# Reading a Minibinder on an FHA Domain, One Replacement at a Time

The target is an FHA domain-containing protein from Microbacterium; FHA domains are best known for recognizing phosphothreonine. The binder is a 66-residue minibinder. The structures are modelled and the binding effects, however plausible, are predictions that nobody has measured.

Target sequence: MTIRSLPPAAPVSLGAGARVLAVLTWDDGSRIAVYGPALCGRNPAAEWGLASIPVRDETLSLSRTHFEIGGDAAGAWIADRHSMNGTVLVRDGGRHPLVAGLPTTLRAGDRLELGDRTAVVGIGS

Starting design: MSEELFRELMEVAQRYARYGFVALHEDSATGKFVLIVAKPGPELKPIAYEVESREQAERVLREFFQ

A model of the two together, with the target as the first chain:
Amino acid sequence: MTIRSLPPAAPVSLGAGARVLAVLTWDDGSRIAVYGPALCGRNPAAEWGLASIPVRDETLSLSRTHFEIGGDAAGAWIADRHSMNGTVLVRDGGRHPLVAGLPTTLRAGDRLELGDRTAVVGIGS
Amino acid sequence: MSEELFRELMEVAQRYARYGFVALHEDSATGKFVLIVAKPGPELKPIAYEVESREQAERVLREFFQ
Repeated sequence: MTIRSLPPAAPVSLGAGARVLAVLTWDDGSRIAVYGPALCGRNPAAEWGLASIPVRDETLSLSRTHFEIGGDAAGAWIADRHSMNGTVLVRDGGRHPLVAGLPTTLRAGDRLELGDRTAVVGIGS
Repeated sequence: MSEELFRELMEVAQRYARYGFVALHEDSATGKFVLIVAKPGPELKPIAYEVESREQAERVLREFFQ
């Protein structure tokens, strides 16, 4: 039979497995709180070790697999997954198109532009 | 209120996130809350559960991760 006892992630679970990595508030008011690494997009592919979170995209401006959210010791990060329309991070009045495949650390208040969709990042407290 | 419930559900999700993948979705068009969960392992196949209360969310997560 399967093992029932699951050890916690590292003794202090920061950023993955225990505390929220990020809360994305989308332009339509929907909110997604993510507590572990995930792929996000219109219809994300299944990938080993990553959960898939679909995002409503009625105008088809998001790629099926658009971006990845994860966490490390520095906090939550986002990486563009070679999306068709790209991912732009807006911070402190500046627009920063993300380099595909390159993780970028998120800060509370960051705004993400993904085709016609936008989301504002919350990092918890 | 939906703000209060979102916060309550986030607190519940945080408690269970150590046992596997958890995400919480609030759909603004329907007002529905969905927990997206998966057990640890190489194949993370998420299951979505619609929940209407903190108590329902607690039961769902407890049963899923037992």

The starting design sits on the target with its first helix and first strand, helped by two loops. Binder strand residues V22, L24 and E26 pair backbone to backbone with target Y35, A33 and R31. Beside them, binder F21 rests on target V34, G36, A38, A51 and I53. On the helix, binder F6 covers target V23 and R31, M10 reaches V20, V23 and A33, and A13 and A17 lie against Y35. Charge frames the site: binder E3 and E26 both form salt bridges with target R31, and binder D27 forms one with R56. In the loops, binder S28 hydrogen-bonds around target D28 and S30, while P42 and L44 meet W48, G49 and L50.

## 1. Q14->L/R18->Q

Mutant Q14->L/R18->Q on the binder: predicted affinity is about matched to the current lead, which is still the starting design. Both positions are on the helix. Q14 lies against target R19; leucine keeps that contact and adds A18 and Y35. Position 18 only grazes the target with either side chain. The likely reason for the small effect is that leucine's added nonpolar contact offsets the lost polarity. Neither replacement is carried forward.

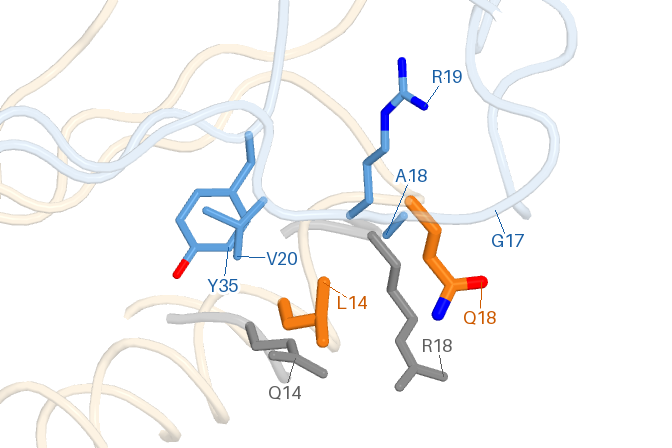
Close-up of Q14->L/R18->Q near target A18, R19 and Y35, with the old side chains gray, the new ones orange and the target's residues blue. Dashes in these pictures mark polar contacts in a single prediction; the text follows the consensus of the predictions, so the two can differ.

## 2. F6->D/V22->L

In simulations of the complex with the target, the F6->D/V22->L mutant is predicted to bind far less favorably than the current lead. Helix residue F6 had covered target V23 and R31, and strand residue V22 had paired with and touched Y35. The model settles on no trustworthy placement for this mutant, so there are no new contacts to read. One plausible factor is that a small, charged aspartate cannot replace phenylalanine's greasy surface. The lead is unchanged.

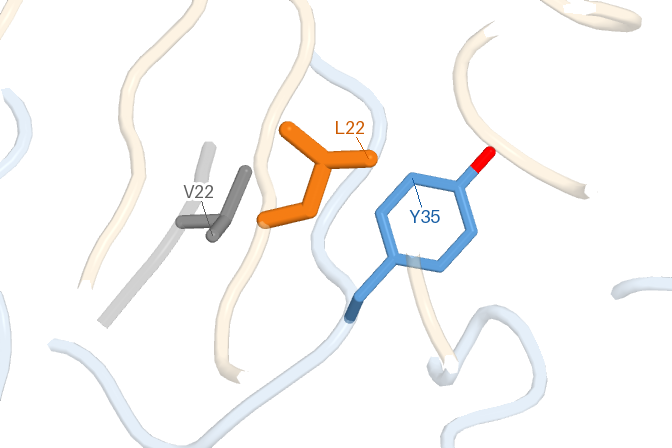
Close-up of V22->L beside target Y35.

## 3. F21->Y/L24->F/E26->A

Here's what F21->Y/L24->F/E26->A does to this binder: it is predicted to lower affinity by a wide margin. All three residues are on the first strand. Tyrosine 21 keeps target G36 and A51, gains P37, and loses V34, A38 and I53. Phenylalanine 24 keeps its backbone pairing with A33 and adds contact with Y35. Alanine 26 keeps the backbone pairing with R31 but not the salt bridge. The binder also shifts on the target. Losing the negative charge opposite R31 probably hurts, though the three effects can't be separated. The starting design remains the lead.

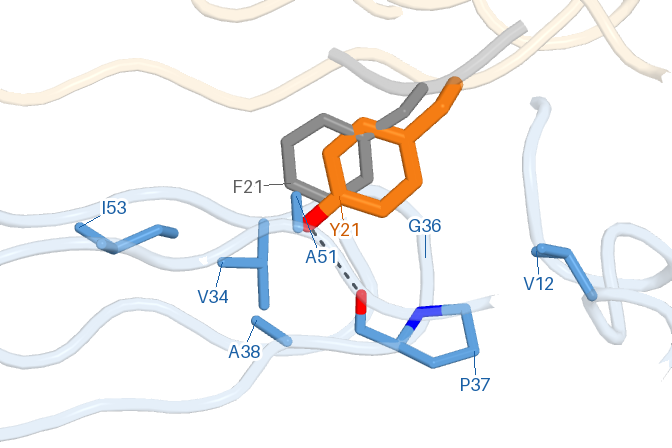
Close-up of F21->Y near target G36, P37, A38, A51 and I53.

## 4. E3->Y/F6->Y

Carrying E3->Y/F6->Y, the binder is expected to attach to the target less firmly than the current lead. Both replacements are near the start of the helix. E3 had a salt bridge with target R31; tyrosine 3 finds no lasting partner. Tyrosine 6 still lies on R31 but leaves V23, and the neighboring M10 loses V23 and A33. The missing charge pair at position 3 is a reasonable suspect, but position 6 changed too. Neither tyrosine is kept.

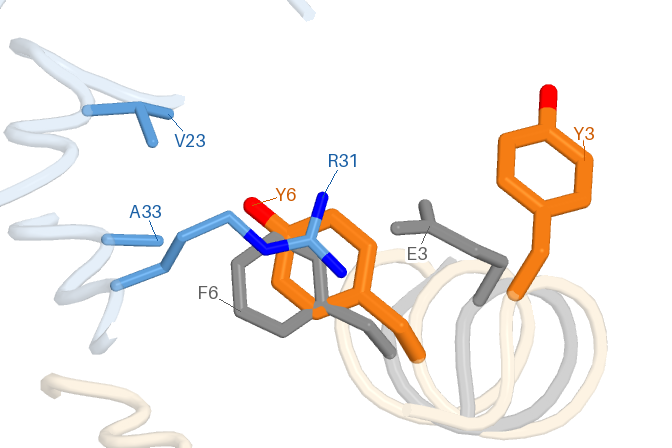
Close-up of E3->Y/F6->Y near target V23, R31 and A33.

## 5. A17->R/G20->Y

So here's the deal with the A17->R/G20->Y mutant: it is predicted to bind the target much worse than the current lead. A17, late in the helix, touches target A18 and Y35; arginine keeps only Y35. G20, in the turn before the strand, has no steady target contact before or after. The binder shifts, and M10, Q14 and F21 each lose a contact. Arginine's bulk, where alanine had fitted closely, may be what pushes the helix out of place. The lead stays as it was.

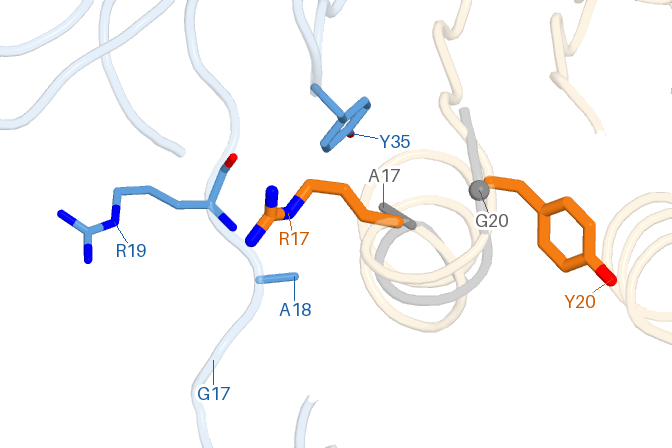
Close-up of A17->R/G20->Y near target A18, R19 and Y35.

## 6. M10->T/A13->P/A23->N

M10->T/A13->P/A23->N makes binding much weaker, by prediction, than in the current lead. On the helix, threonine 10 keeps its backbone hydrogen bond to target Y35 but loses V20, V23 and A33. Proline 13 still touches Y35. On the strand, asparagine 23 gains a side-chain hydrogen bond to the backbone of Y35 and contact with I53. The pose moves, and F21 slides from V34 and G36 toward G49 and L50. Threonine is shorter and more polar than methionine, which likely costs nonpolar contact. All three replacements are dropped.

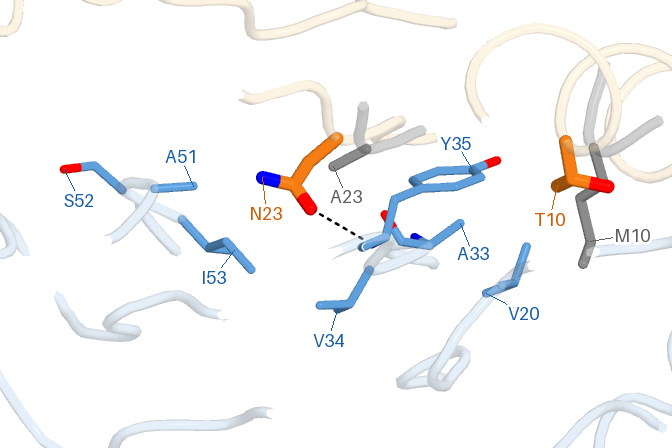
Close-up of M10->T/A23->N near target V20, A33, Y35 and I53.

## 7. A23->S/P42->A

Mutant A23->S/P42->A on the binder: predicted affinity is sharply decreased relative to the current lead. Serine 23, on the strand, brushes the target as lightly as alanine did. P42, in a loop, had rested on target W48 and hydrogen-bonded to it through its backbone; alanine only grazes W48. Elsewhere, M10 loses A33 and F21 loses V34. The smaller alanine offers W48 less surface, a partial explanation at best for so large a drop. The starting residues stay.

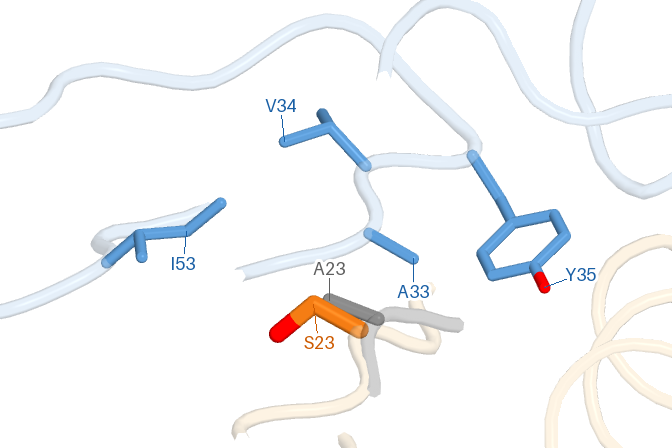
Close-up of A23->S near target A33, V34, Y35 and I53.

## 8. S2->G/F6->L/E26->I

In simulations of the complex with the target, the S2->G/F6->L/E26->I mutant is predicted to bind far less favorably than the current lead. S2, ahead of the helix, had only grazed target R31, and glycine has no steady contact. Leucine 6 leaves V23 and barely reaches R31. Isoleucine 26 keeps its strand pairing and lies on R31, but the salt bridge is gone. The pose shifts, and M10 loses V20, V23 and A33. An uncharged side chain facing arginine is a likely part of the loss. Nothing is carried forward.

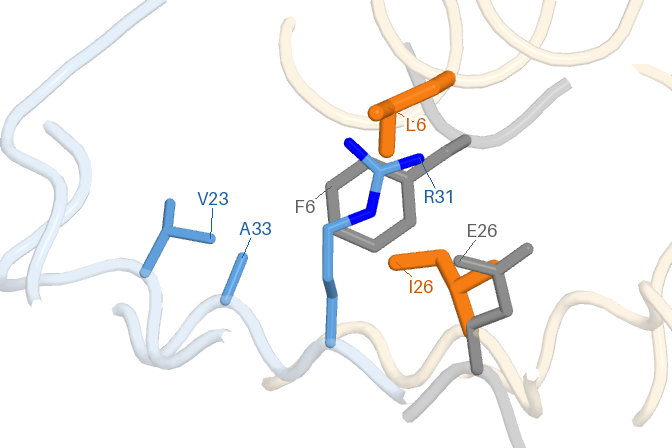
Close-up of F6->L/E26->I near target V23, R31 and A33.

## 9. Q14->I/A23->H

Here's what Q14->I/A23->H does to this binder: it is predicted to lower affinity by a wide margin. Isoleucine 14, on the helix, touches target A18, R19 and Y35, the same trio leucine reached in the first mutant. Histidine 23, on the strand, rests on I53. The binder shifts, M10 loses V20 and V23, and F21 trades V34 for G49 and L50. Histidine is much larger and more polar than alanine, so it is a fair suspect, though this mutant doesn't isolate it. The lead is still the starting design.

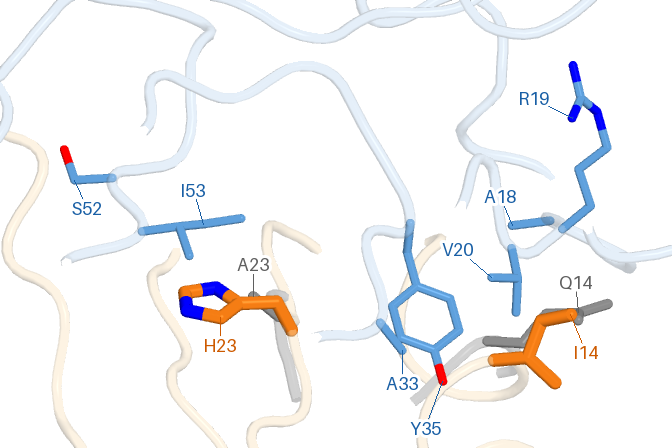
Close-up of Q14->I/A23->H near target A18, R19, Y35 and I53.

## 10. S28->G/A29->R/E43->I

Carrying S28->G/A29->R/E43->I, the binder is expected to attach to the target more firmly than the current lead. All three positions are in loops. Glycine 28 gives up the serine side chain's hydrogen bonds but keeps the backbone one to target S30. Arginine 29 forms a salt bridge with E58 and lies along R56, despite the like charge there. Isoleucine 43 settles on W48, which glutamate had hardly met, and L44 gains A51. New charge pairing and nonpolar contact plausibly outweigh the lost hydrogen bonds. All three replacements are carried forward in the new lead.

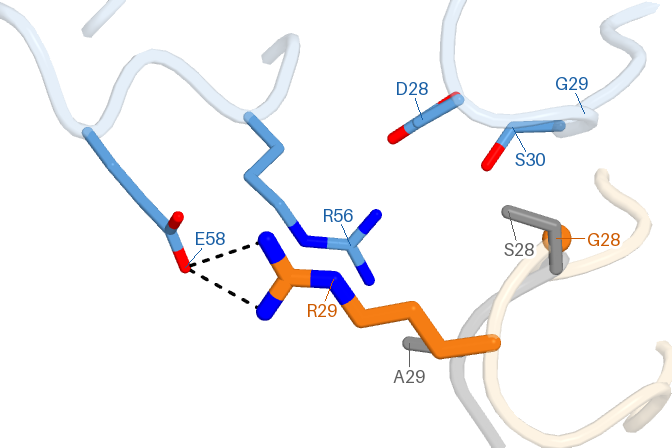
Close-up of S28->G/A29->R near target G29, S30, R56 and E58.

## 11. F6->W/A48->F

So here's the deal with the F6->W/A48->F mutant: it is predicted to bind the target better than the current lead. Tryptophan 6, on the helix, lies across target R31, I32 and A33, where phenylalanine had met V23 and R31. Phenylalanine 48, on the third strand, gains contact with P54; alanine had no steady contact. M10 gives up V23 and A33, while A23 picks up I32. The larger aromatic surfaces probably help, with credit shared between the two. Both join the lead, alongside G28, R29 and I43.

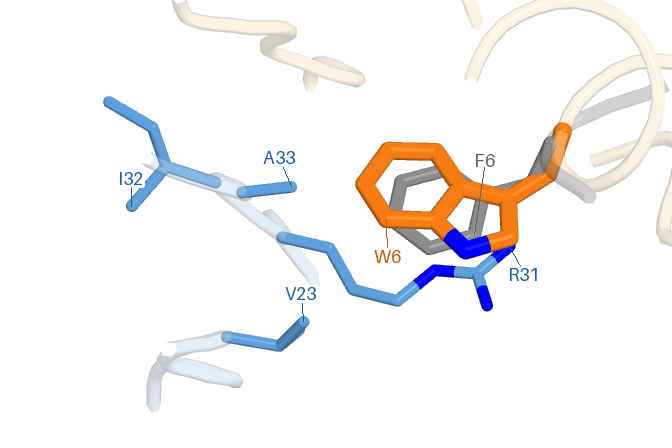
Close-up of F6->W near target V23, R31, I32 and A33.

## 12. E3->D/F21->L/A23->L

E3->D/F21->L/A23->L makes binding much weaker, by prediction, than in the current lead. Aspartate 3, on the helix, keeps the salt bridge with target R31. On the strand, leucine 21 holds A51 but swaps G36, A38 and I53 for G49 and L50. Leucine 23 keeps V34, loses I32 and gains A51 and I53. The backbone pairings of V22 with Y35 and P42 with G49 disappear. Leucine lacks phenylalanine's flat aromatic ring, which may matter at position 21. The lead keeps E3, F21 and A23.

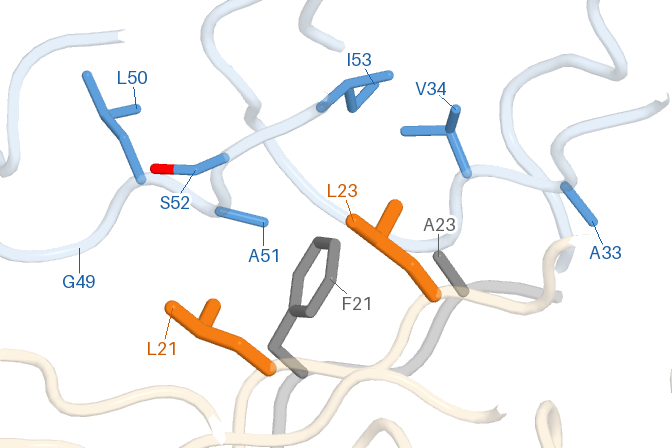
Close-up of F21->L/A23->L near target V34, G49, L50, A51 and I53.

## 13. A17->E/F21->M/E26->R

Mutant A17->E/F21->M/E26->R on the binder: predicted affinity is sharply decreased relative to the current lead. Glutamate 17, on the helix, still touches target Y35. Methionine 21 keeps only A51 of F21's four contacts. Arginine 26 retains the backbone pairing with R31 and adds a side-chain hydrogen bond to the backbone of G29, but now sets positive charge beside positive charge. That repulsion is a likely contributor, in company with the thinner contact at 21. None of the three is kept.

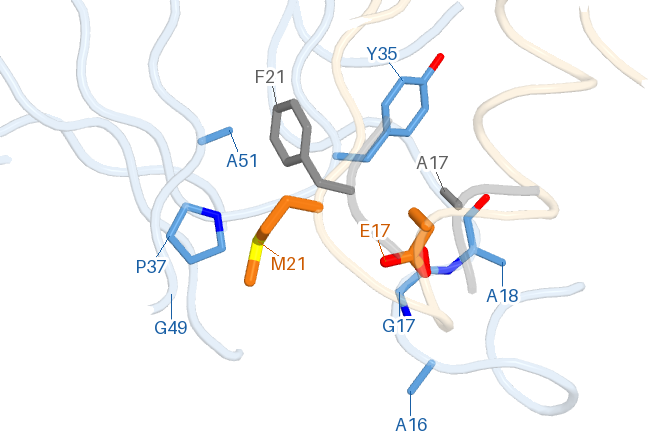
Close-up of A17->E/F21->M near target Y35, G49 and A51.

## 14. F21->L/E26->L/I43->V

In simulations of the complex with the target, the F21->L/E26->L/I43->V mutant is predicted to bind less favorably than the current lead. Leucine 21 again holds A51 and turns to target G49 and L50. Leucine 26 keeps the strand pairing and lies on R31, without the salt bridge. Valine 43, in the loop, has no steady contact, where isoleucine had lightly touched A46, E47 and W48. W6 and A23 both lose I32. The lost charge pair with R31 is one probable cost among several. The lead stands.

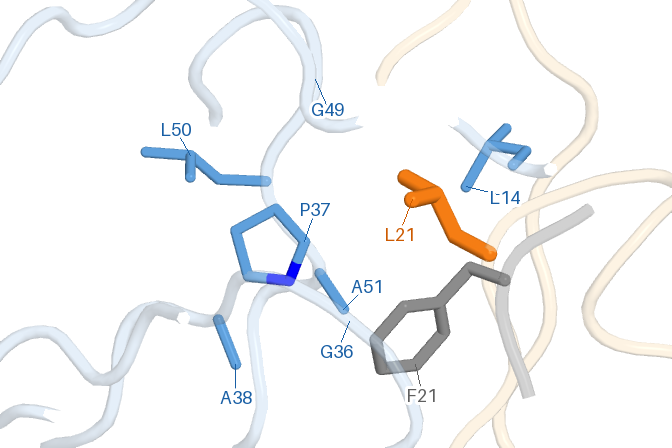
Close-up of F21->L near target G36, A38, G49, L50 and A51.

## 15. W6->L/E26->P

Here's what W6->L/E26->P does to this binder: it is predicted to lower affinity by a wide margin. W6 had covered target R31, I32 and A33 from the helix, and E26 had joined R31 by both backbone pairing and salt bridge. The model offers no reliable placement for the mutant, so its contacts can't explain the drop. Proline lacks the backbone hydrogen that strand pairing often uses, and it carries no charge, so trouble at 26 is plausible. W6 and E26 remain.

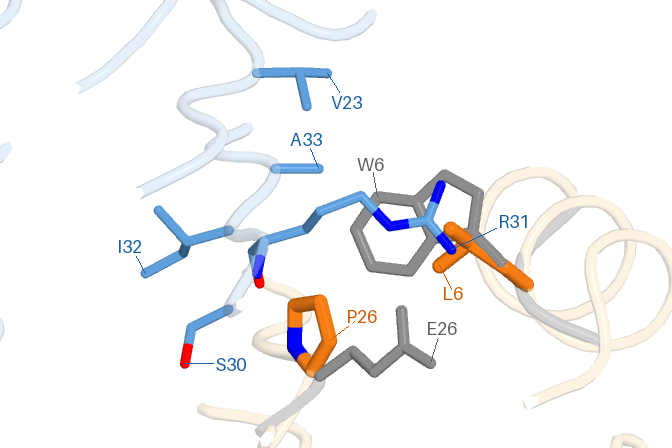
Close-up of W6->L/E26->P, laid onto the earlier design's pose, near target R31, I32 and A33.

## 16. A13->S/I36->V/F48->L

Carrying A13->S/I36->V/F48->L, the binder is expected to attach to the target less firmly than the current lead. Serine 13, on the helix, touches target Y35 as alanine did. Valine 36, on the second strand, grazes S52 instead of I32 and I53. Leucine 48, on the third strand, loses P54. W6 leaves I32, and A23 leaves I32 and V34, while F21 gains V34. Losing the aromatic contact with P54 may contribute, but the other changes cloud the picture. The lead is not altered.

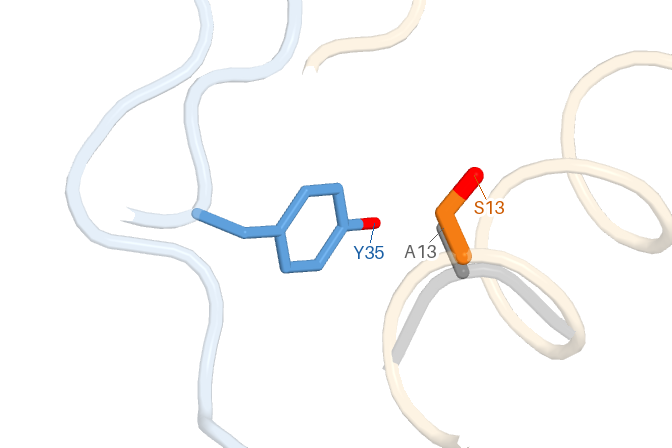
Close-up of A13->S beside target Y35.

## The final design

The best design overall is the eleventh mutant, which carries F6->W, S28->G, A29->R, E43->I and A48->F. It is predicted to bind better than the starting design, and its modelled interface is confident.

Final design: MSEELWRELMEVAQRYARYGFVALHEDGRTGKFVLIVAKPGPILKPIFYEVESREQAERVLREFFQ

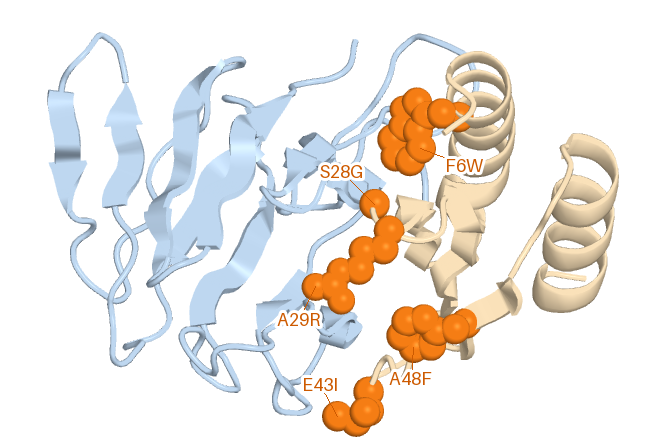
The whole final complex, with the target pale blue, the binder pale orange and the side chains that differ from the start as orange spheres.

## What this target wants from a binder

The predictions favor a binder strand paired along target R31, A33 and Y35, with negative charge facing R31. Every replacement of E26 (alanine, isoleucine, arginine, leucine, proline) removes that negative charge and comes with a predicted loss, though always in company. E3 is best left alone too, but aspartate there keeps the salt bridge, so its own effect is unclear.

Position 21 calls for phenylalanine against target G36, A38, A51 and I53; tyrosine, leucine and methionine all appear in mutants with predicted losses. Next door, position 23 seems to want plain alanine, since serine, asparagine, histidine and leucine all accompany losses. On the helix, position 6 favors a broad aromatic, with tryptophan in the best design, and M10 supplies nonpolar contact. A13 and A17 sit against Y35, and no replacement tried at either comes with a gain. Position 14 is more forgiving, as leucine is about neutral there alongside R18->Q.

At the edges, the predictions favor arginine at 29 to meet E58, isoleucine at 43 and proline at 42 near W48, and phenylalanine at 48 against P54. What to avoid is a positive or uncharged side chain at position 26, and swaps that shrink the greasy contacts or crowd the alanines. These replacements were all tried in combination, so each lesson is a lean, not a proof.